# A minibinder at the surface of glycine cleavage system H protein

The target is the glycine cleavage system H protein from Euthyneura, or possibly one domain of it. The site spans strands with both hydrophobic and acidic side chains, the adjoining loops and a small helical patch.

Target sequence: MAASAIRKFSLTLFTSKVPFSSKVIASFQCQKRAFSFSKCLADRLYTDKHEWIVIVNGKGTVGISNYAQEQLGEIVYVETPALGTTLNPQDVSGCLESVKAASEVYSPVGGTVTEVNSKLASEPALVNSSPLLEGWLYKLDVAPGTNTKELMNEEAYKAFLETIVH

Starting binder sequence: SNPLAVKFREPFERLMAYYSRQLSEEEKEYLYRRGEEKARQARSPATLRRGFRIVRGLVLDILERKARQ

Predicted complex (target, then binder):
Amino acid sequence: MAASAIRKFSLTLFTSKVPFSSKVIASFQCQKRAFSFSKCLADRLYTDKHEWIVIVNGKGTVGISNYAQEQLGEIVYVETPALGTTLNPQDVSGCLESVKAASEVYSPVGGTVTEVNSKLASEPALVNSSPLLEGWLYKLDVAPGTNTKELMNEEAYKAFLETIVH
Amino acid sequence: SNPLAVKFREPFERLMAYYSRQLSEEEKEYLYRRGEEKARQARSPATLRRGFRIVRGLVLDILERKARQ
Repeated sequence: MAASAIRKFSLTLFTSKVPFSSKVIASFQCQKRAFSFSKCLADRLYTDKHEWIVIVNGKGTVGISNYAQEQLGEIVYVETPALGTTLNPQDVSGCLESVKAASEVYSPVGGTVTEVNSKLASEPALVNSSPLLEGWLYKLDVAPGTNTKELMNEEAYKAFLETIVH
Repeated sequence: SNPLAVKFREPFERLMAYYSRQLSEEEKEYLYRRGEEKARQARSPATLRRGFRIVRGLVLDILERKARQ
């Protein structure tokens, strides 16, 4: 359990994880390669309801943003979709219950659910501690012809947050 | 046994632990009784979520009333 906190510190198993006189150099080189790969292979895209998706080779991974988990507080129960469920964009795909509030999860895209994060049944707080990495909710085969033009990239989402935070 | 009741009790205990220092022993006893009623009533994921939302609402109502005093 504590090991996941250490992994969260590492900005995606990337920057600060080795015996490390050369850790800074390895982190620098890893950042360069990760930056290049991330920009070419998979960007995180966001909805205005604070879900994110990363699509790689037609497979999407879905979670909620750091802003969303901060607003909800400690997550105590996660309902994920059933395997094999066919979703349309913006369908309700799950539910998060926190100590403060409930939130529905809306699928950023359509597709068929192929995997759910089984750790969340026993460790729902992973959504709080690692919303962008270990705290993912479900994966799906993205529907052919999916249009992502209404989804926000990281910069657009950051700008969007400025408009609602006041 | 009663897997839905177990699935209800886990988040309920986390809810109670989170607010524990803000609740009196009498308030906790009341909330545990209401929580057990909802655990026994859980027959589907939907009724489990509804029951949890009801008991969370009771906790928040108690805290709101105390804050207004």

The binder has 69 residues, so every higher residue number below belongs to the target. Its helix 1 lies against target V76, V99 and P124. Its helix 3 meets Y77, the acidic E79, E97 and E104, and the stretch from S98 to A101.

All structures and outcomes here come from computer predictions, not measurements. Each candidate is made from the working design, the best so far, and compared with it.

## Helix 3 and the region around target E97

The first candidate carries R56Y, and computed binding goes down sharply. Binder R56 forms a salt bridge with target E97, hydrogen-bonds to the backbone of S98 and A101, and rests against V99, K100 and A101. Tyrosine has neither arginine's charge nor its array of hydrogen-bond donors. That may explain the loss, though the variant cannot be placed reliably on the target.

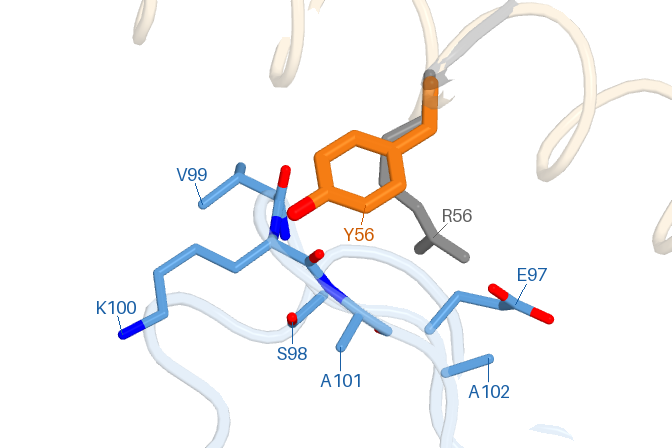
R56Y is overlaid on the earlier pose, with the old side chain gray, the new one orange and target residues E97 to A102 blue. Each close-up shows one of several predicted models, with close polar atoms joined by dashes; only those that persist from model to model count as bonds in the text.

With R56I, predicted affinity is far lower. Again no dependable binding arrangement emerges. Isoleucine offers hydrophobic surface, but its side chain cannot replace any of arginine's polar bonds.

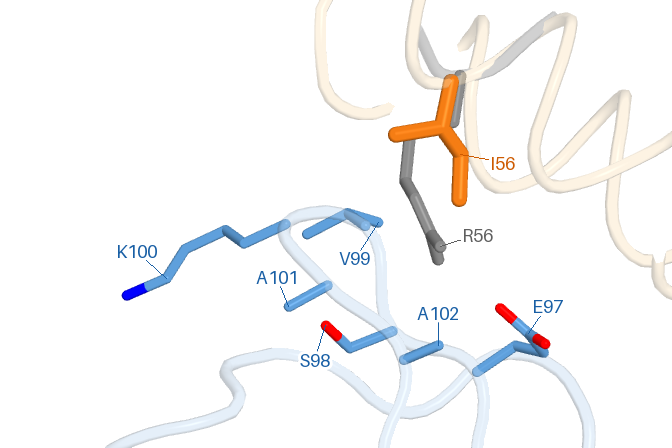
R56I is overlaid on the earlier pose beside target E97 to A102.

R53Y makes the modelled interaction much weaker. Binder R53 pairs with target E97 and E104, whereas tyrosine finds no lasting partner, and neighbouring F52 loses its contact with E97. This acidic patch appears to favor a positive side chain.

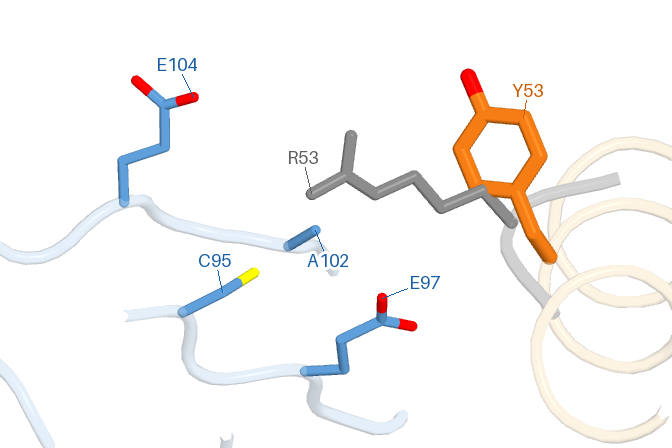
R53Y is shown with target C95, E97, A102 and E104.

Next comes R56K, which is expected to hurt. Lysine keeps the E97 salt bridge, the backbone hydrogen bonds and the V99 contact, but no longer lies against K100 and A101. Charge seems to be only part of the requirement: arginine's broad, flat tip probably fits this loop better.

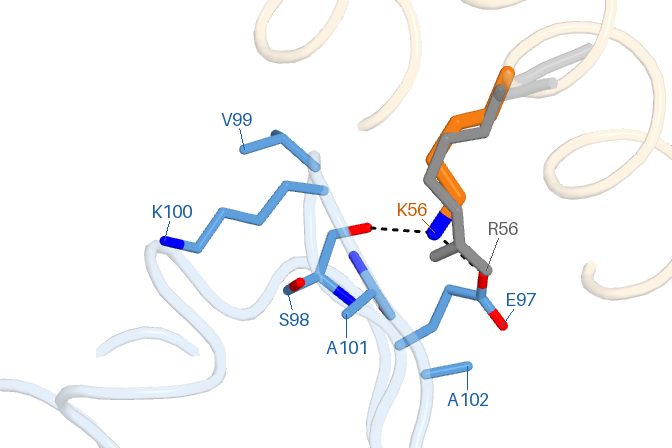
R56K appears beside target E97 to A102.

## Target Y77 and the two facing helices

L48F sends computed binding up by a large margin. Both leucine and phenylalanine at this helix 3 position touch target Y77, but an aromatic ring may cover the tyrosine more fully. Helix 1 also gains contacts, with R14 hydrogen-bonding to the target V76 backbone and Y18 reaching E74, so some of the benefit may be indirect. This candidate becomes the working design.

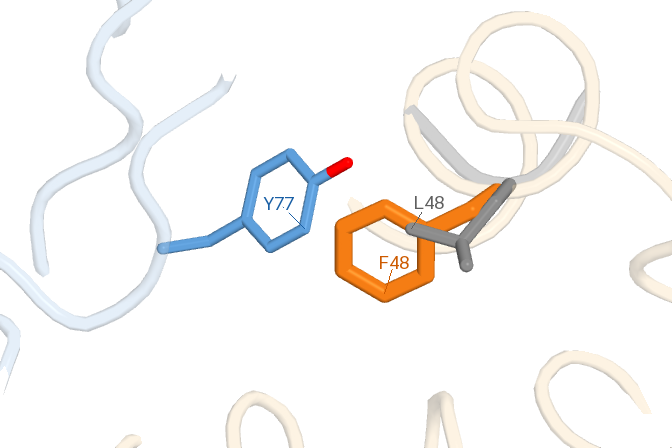
L48F is shown with target Y77.

Combining P45Y and R56V leaves predicted affinity far lower. Position 45 on helix 3 only grazes target Y77 and E79, before and after. Valine at 56 retains just the K100 contact, and although R53 gains one with A102, the lost polar bonds are the likelier cause. Neither edit is tested alone.

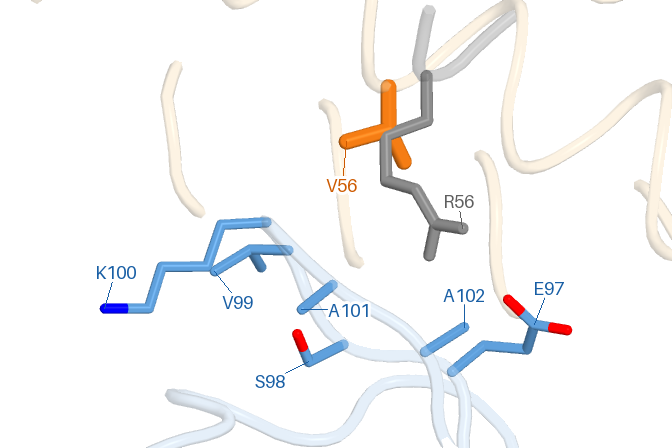
The R56V edit of this pair is drawn with target E97 to A102.

After K7E, computed binding is about the same. Neither side chain at this helix 1 position holds a contact with the target, which may be why reversing the charge matters little. The working design keeps K7.

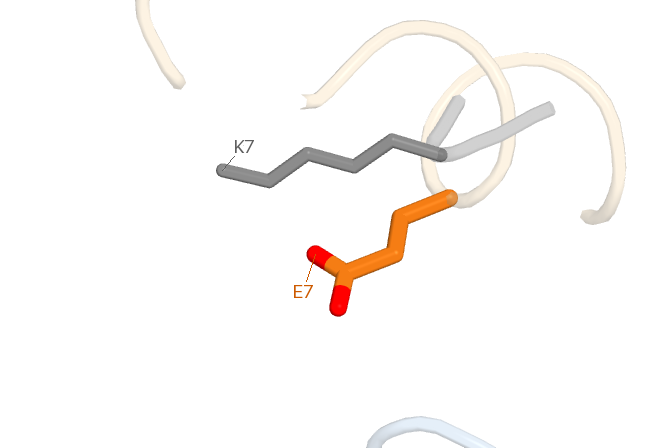
K7E is shown with no target residue near enough to draw.

R14A together with R56D is expected to hurt badly. Binder R14 normally lies against target V76 and P124 and hydrogen-bonds to the backbone of V76 and S122. Alanine cannot supply those bonds, and aspartate at 56 would bring negative charge toward E97. Both could matter, but the variant's placement is too uncertain to show its contacts.

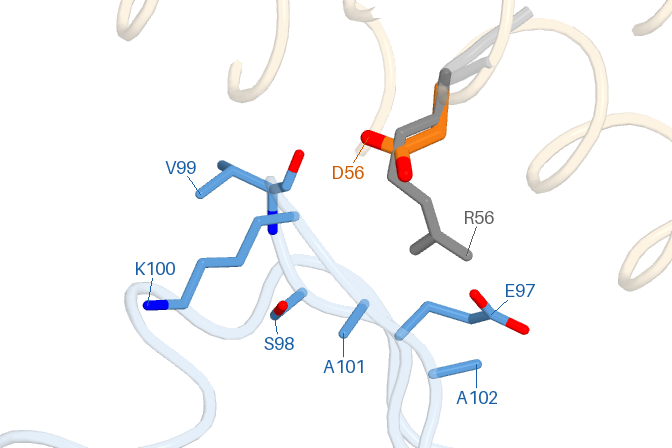
R56D is overlaid on the earlier pose near target E97 to A102.

The modelled interaction gets weaker with Y19V and F48M. On helix 1, valine gives up tyrosine's packing and backbone hydrogen bond with target V99. On helix 3, methionine only brushes Y77. Binder Y18 picks up V76, apparently too little to compensate, and either lost ring could account for the decline.

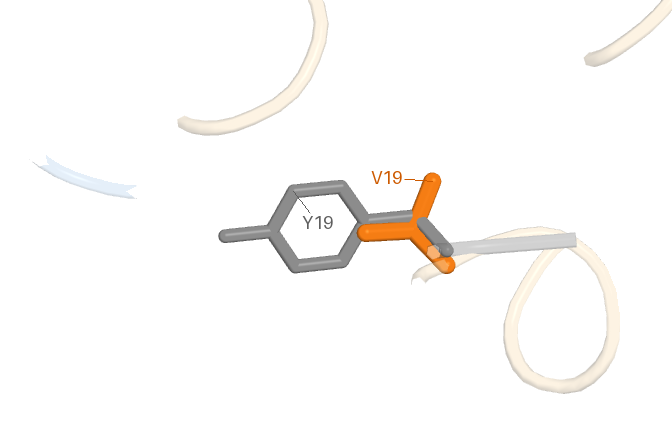
Y19V is shown with the old binder overlaid on the new pose and no target residue in drawing range.

R56E brings computed binding down steeply. The prediction settles on no reliable complex, but repulsion is a plausible cause, since glutamate puts a negative charge where arginine pairs with target E97.

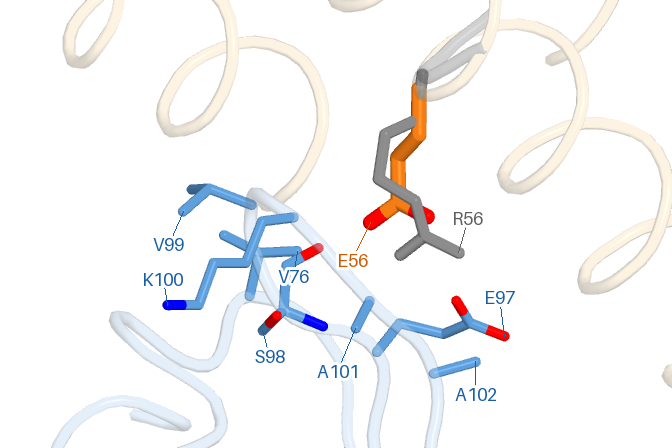
R56E is overlaid on the earlier pose with target V76 and E97 to A102.

For L15V with R56Y, predicted affinity is much lower. Binder L15 sits against target V99, and a shorter valine might not reach it, though the variant has no trustworthy placement. R56Y alone already causes a large loss, so this candidate says little about position 15.

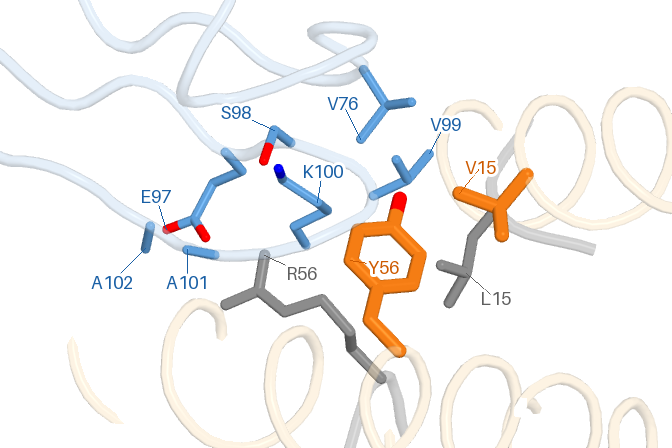
L15V and R56Y are drawn with target V76 and E97 to A102.

## Helix 1 and the surface from target E74 to Y77

E10Q and P11A together make the modelled interaction stronger. Position 10 only skims target A121 in either form. Proline at 11 touches V76 and Y77, while alanine touches just Y77. Elsewhere, binder K7 now meets Y77 and L60 meets K100. Replacing proline may let helix 1 settle more regularly, and removing a negative charge may suit an acidic target, but the effects cannot be separated. Both edits join F48 in the working design.

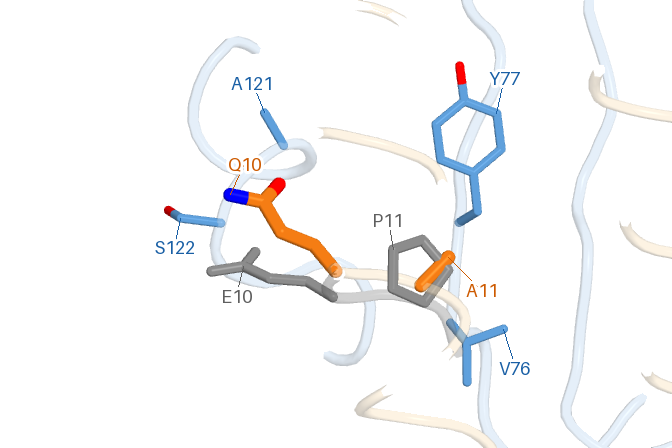
E10Q and P11A are shown with target V76, Y77, A121 and S122.

Y18H leaves predicted affinity essentially unchanged. Histidine stays against target V99 and exchanges tyrosine's packing with E74 for a hydrogen bond, apparently an even trade. The working design retains Y18.

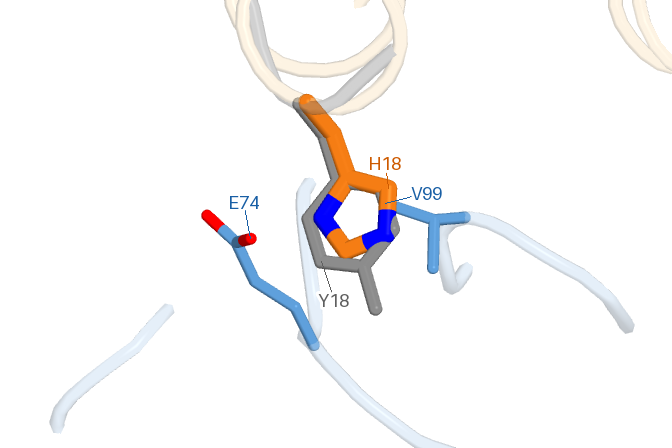
Y18H appears with target E74 and V99.

When R14L accompanies R56K, computed binding goes far down. Leucine keeps target V76 but loses P124 and the hydrogen bonds that R14 now makes to the backbone of V76, A121 and S122. Lysine preserves the polar bonds at 56 but packs only against K100. Binder Y18 also leaves E74, L60 leaves K100, and A11 shifts from Y77 to V76. R56K alone costs less in the starting design, which suggests that R14L adds to the damage.

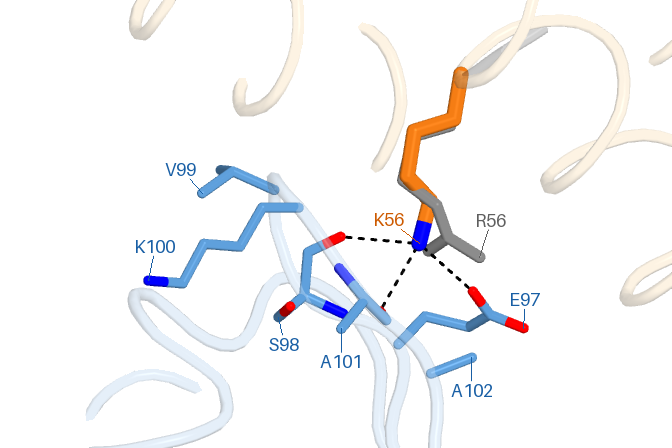
The R56K edit of this pair is drawn with target E97 to A102.

Y18Q is expected to hurt. Glutamine holds on to target V99 but loses E74. Binder R14 forms a salt bridge with E74 instead and gives up its backbone bonds to V76 and A121, while A11 moves from Y77 to V76. Tyrosine and histidine both engage E74, so a ring at 18 may help keep R14 with its backbone partners. A new salt bridge need not be a net gain.

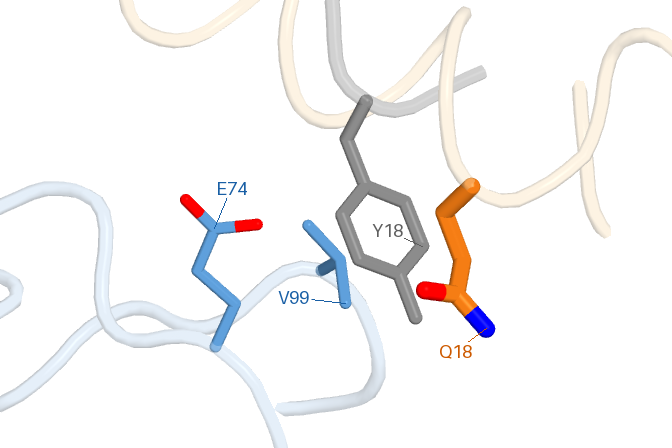
Y18Q is shown beside target E74 and V99.

With R14M and Y19F, the modelled interaction gets much weaker. Methionine lies against target E74 and V76 but makes none of arginine's hydrogen bonds. Phenylalanine, lacking tyrosine's hydroxyl, loses the bond to the V99 backbone and scarcely reaches that residue. Binder K7 and A11 also leave Y77, and Y18 leaves E74. Hydrophobic bulk seems a poor substitute for these backbone bonds, although each edit's share is unknown.

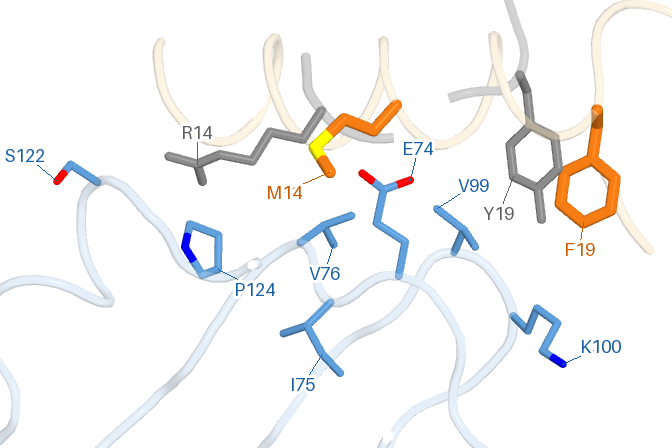
R14M and Y19F are drawn with target residues including E74, V76, V99, S122 and P124.

## A binder loop and the surface around target V99

R43K makes no appreciable difference to computed binding. This conservative edit lies in a binder loop, where neither residue keeps hold of the target. It is not carried forward.

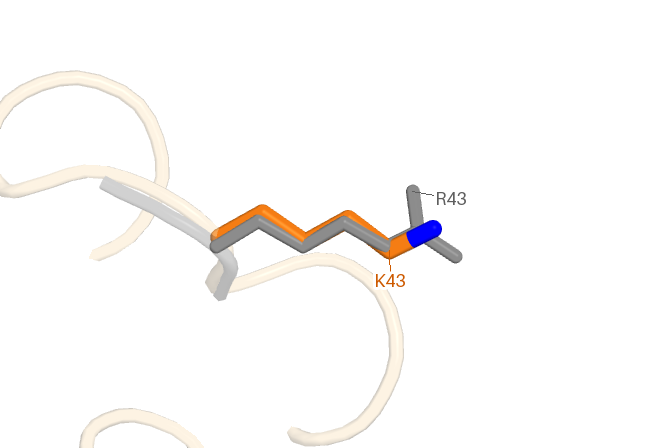
R43K is shown without target residues, none being close enough.

Predicted affinity is far lower with R56F. The ring still lies against target V99, K100 and A101, but the E97 salt bridge and backbone hydrogen bonds disappear, and binder Y18, Y19 and L60 lose packing contacts. Lysine keeps the polar bonds and phenylalanine keeps the packing, yet both fall short, so the position appears to need the two together.

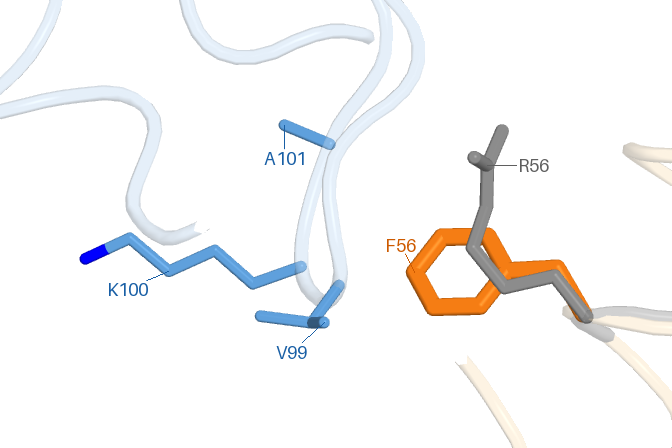
R56F is shown with target V99, K100 and A101, the old binder overlaid on the new pose.

Y18I paired with F52N is expected to hurt greatly. Isoleucine retains target E74 and V99, while asparagine on helix 3 keeps E97 but loses V76. Binder Y19 drops its hydrogen bond to V99, L60 leaves K100, R56 shifts a backbone bond from A101 to K100, and R49 gains a salt bridge with E104. Uncovering hydrophobic V76 is one plausible cause, but the loss cannot be assigned to either edit.

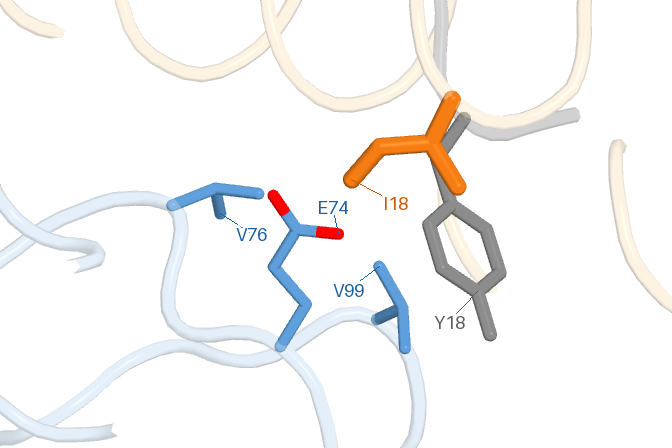
The Y18I edit of this pair is drawn with target E74, V76 and V99.

## The whole interface

The best design overall carries E10Q, P11A and L48F. Its predicted affinity is far higher than that of the starting binder, and its interface is modelled with confidence.

Final binder sequence: SNPLAVKFRQAFERLMAYYSRQLSEEEKEYLYRRGEEKARQARSPATFRRGFRIVRGLVLDILERKARQ

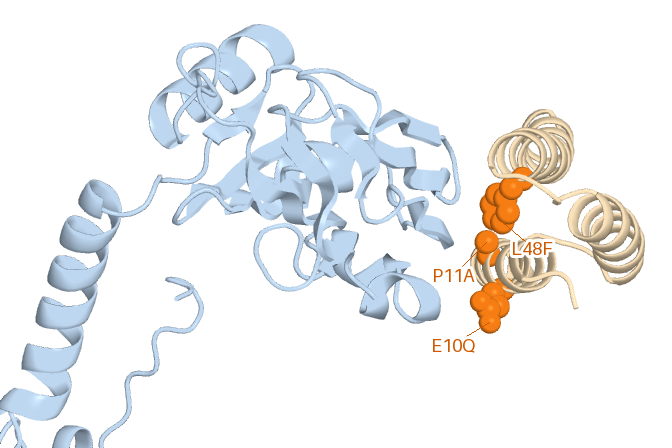
The final complex has the target in pale blue and the binder in pale orange, with the side chains changed by E10Q, P11A and L48F as orange spheres.

On helix 3, the predictions most clearly favor arginine at 56, which combines charge pairing with target E97, backbone hydrogen bonds and close packing along the V99 to A101 loop. They also favor positive R53 beside E97 and aromatic F48 against Y77. F52 over V76 looks useful on the evidence of a paired edit, while the salt bridge from R49 to E79 remains untested.

On helix 1, they favor side chains that bond to the target backbone, R14 and Y19, along with the Q10 and A11 combination, all judged from paired edits. Position 18 accepts tyrosine or histidine, each spanning target E74 and V99. The edits tried at 7 and 43 matter little.

The predictions disfavor every replacement tried for R56, even lysine, as well as tyrosine at 53 and glutamine at 18. More broadly, they argue against exchanging salt bridges or backbone hydrogen bonds for hydrophobic contact alone.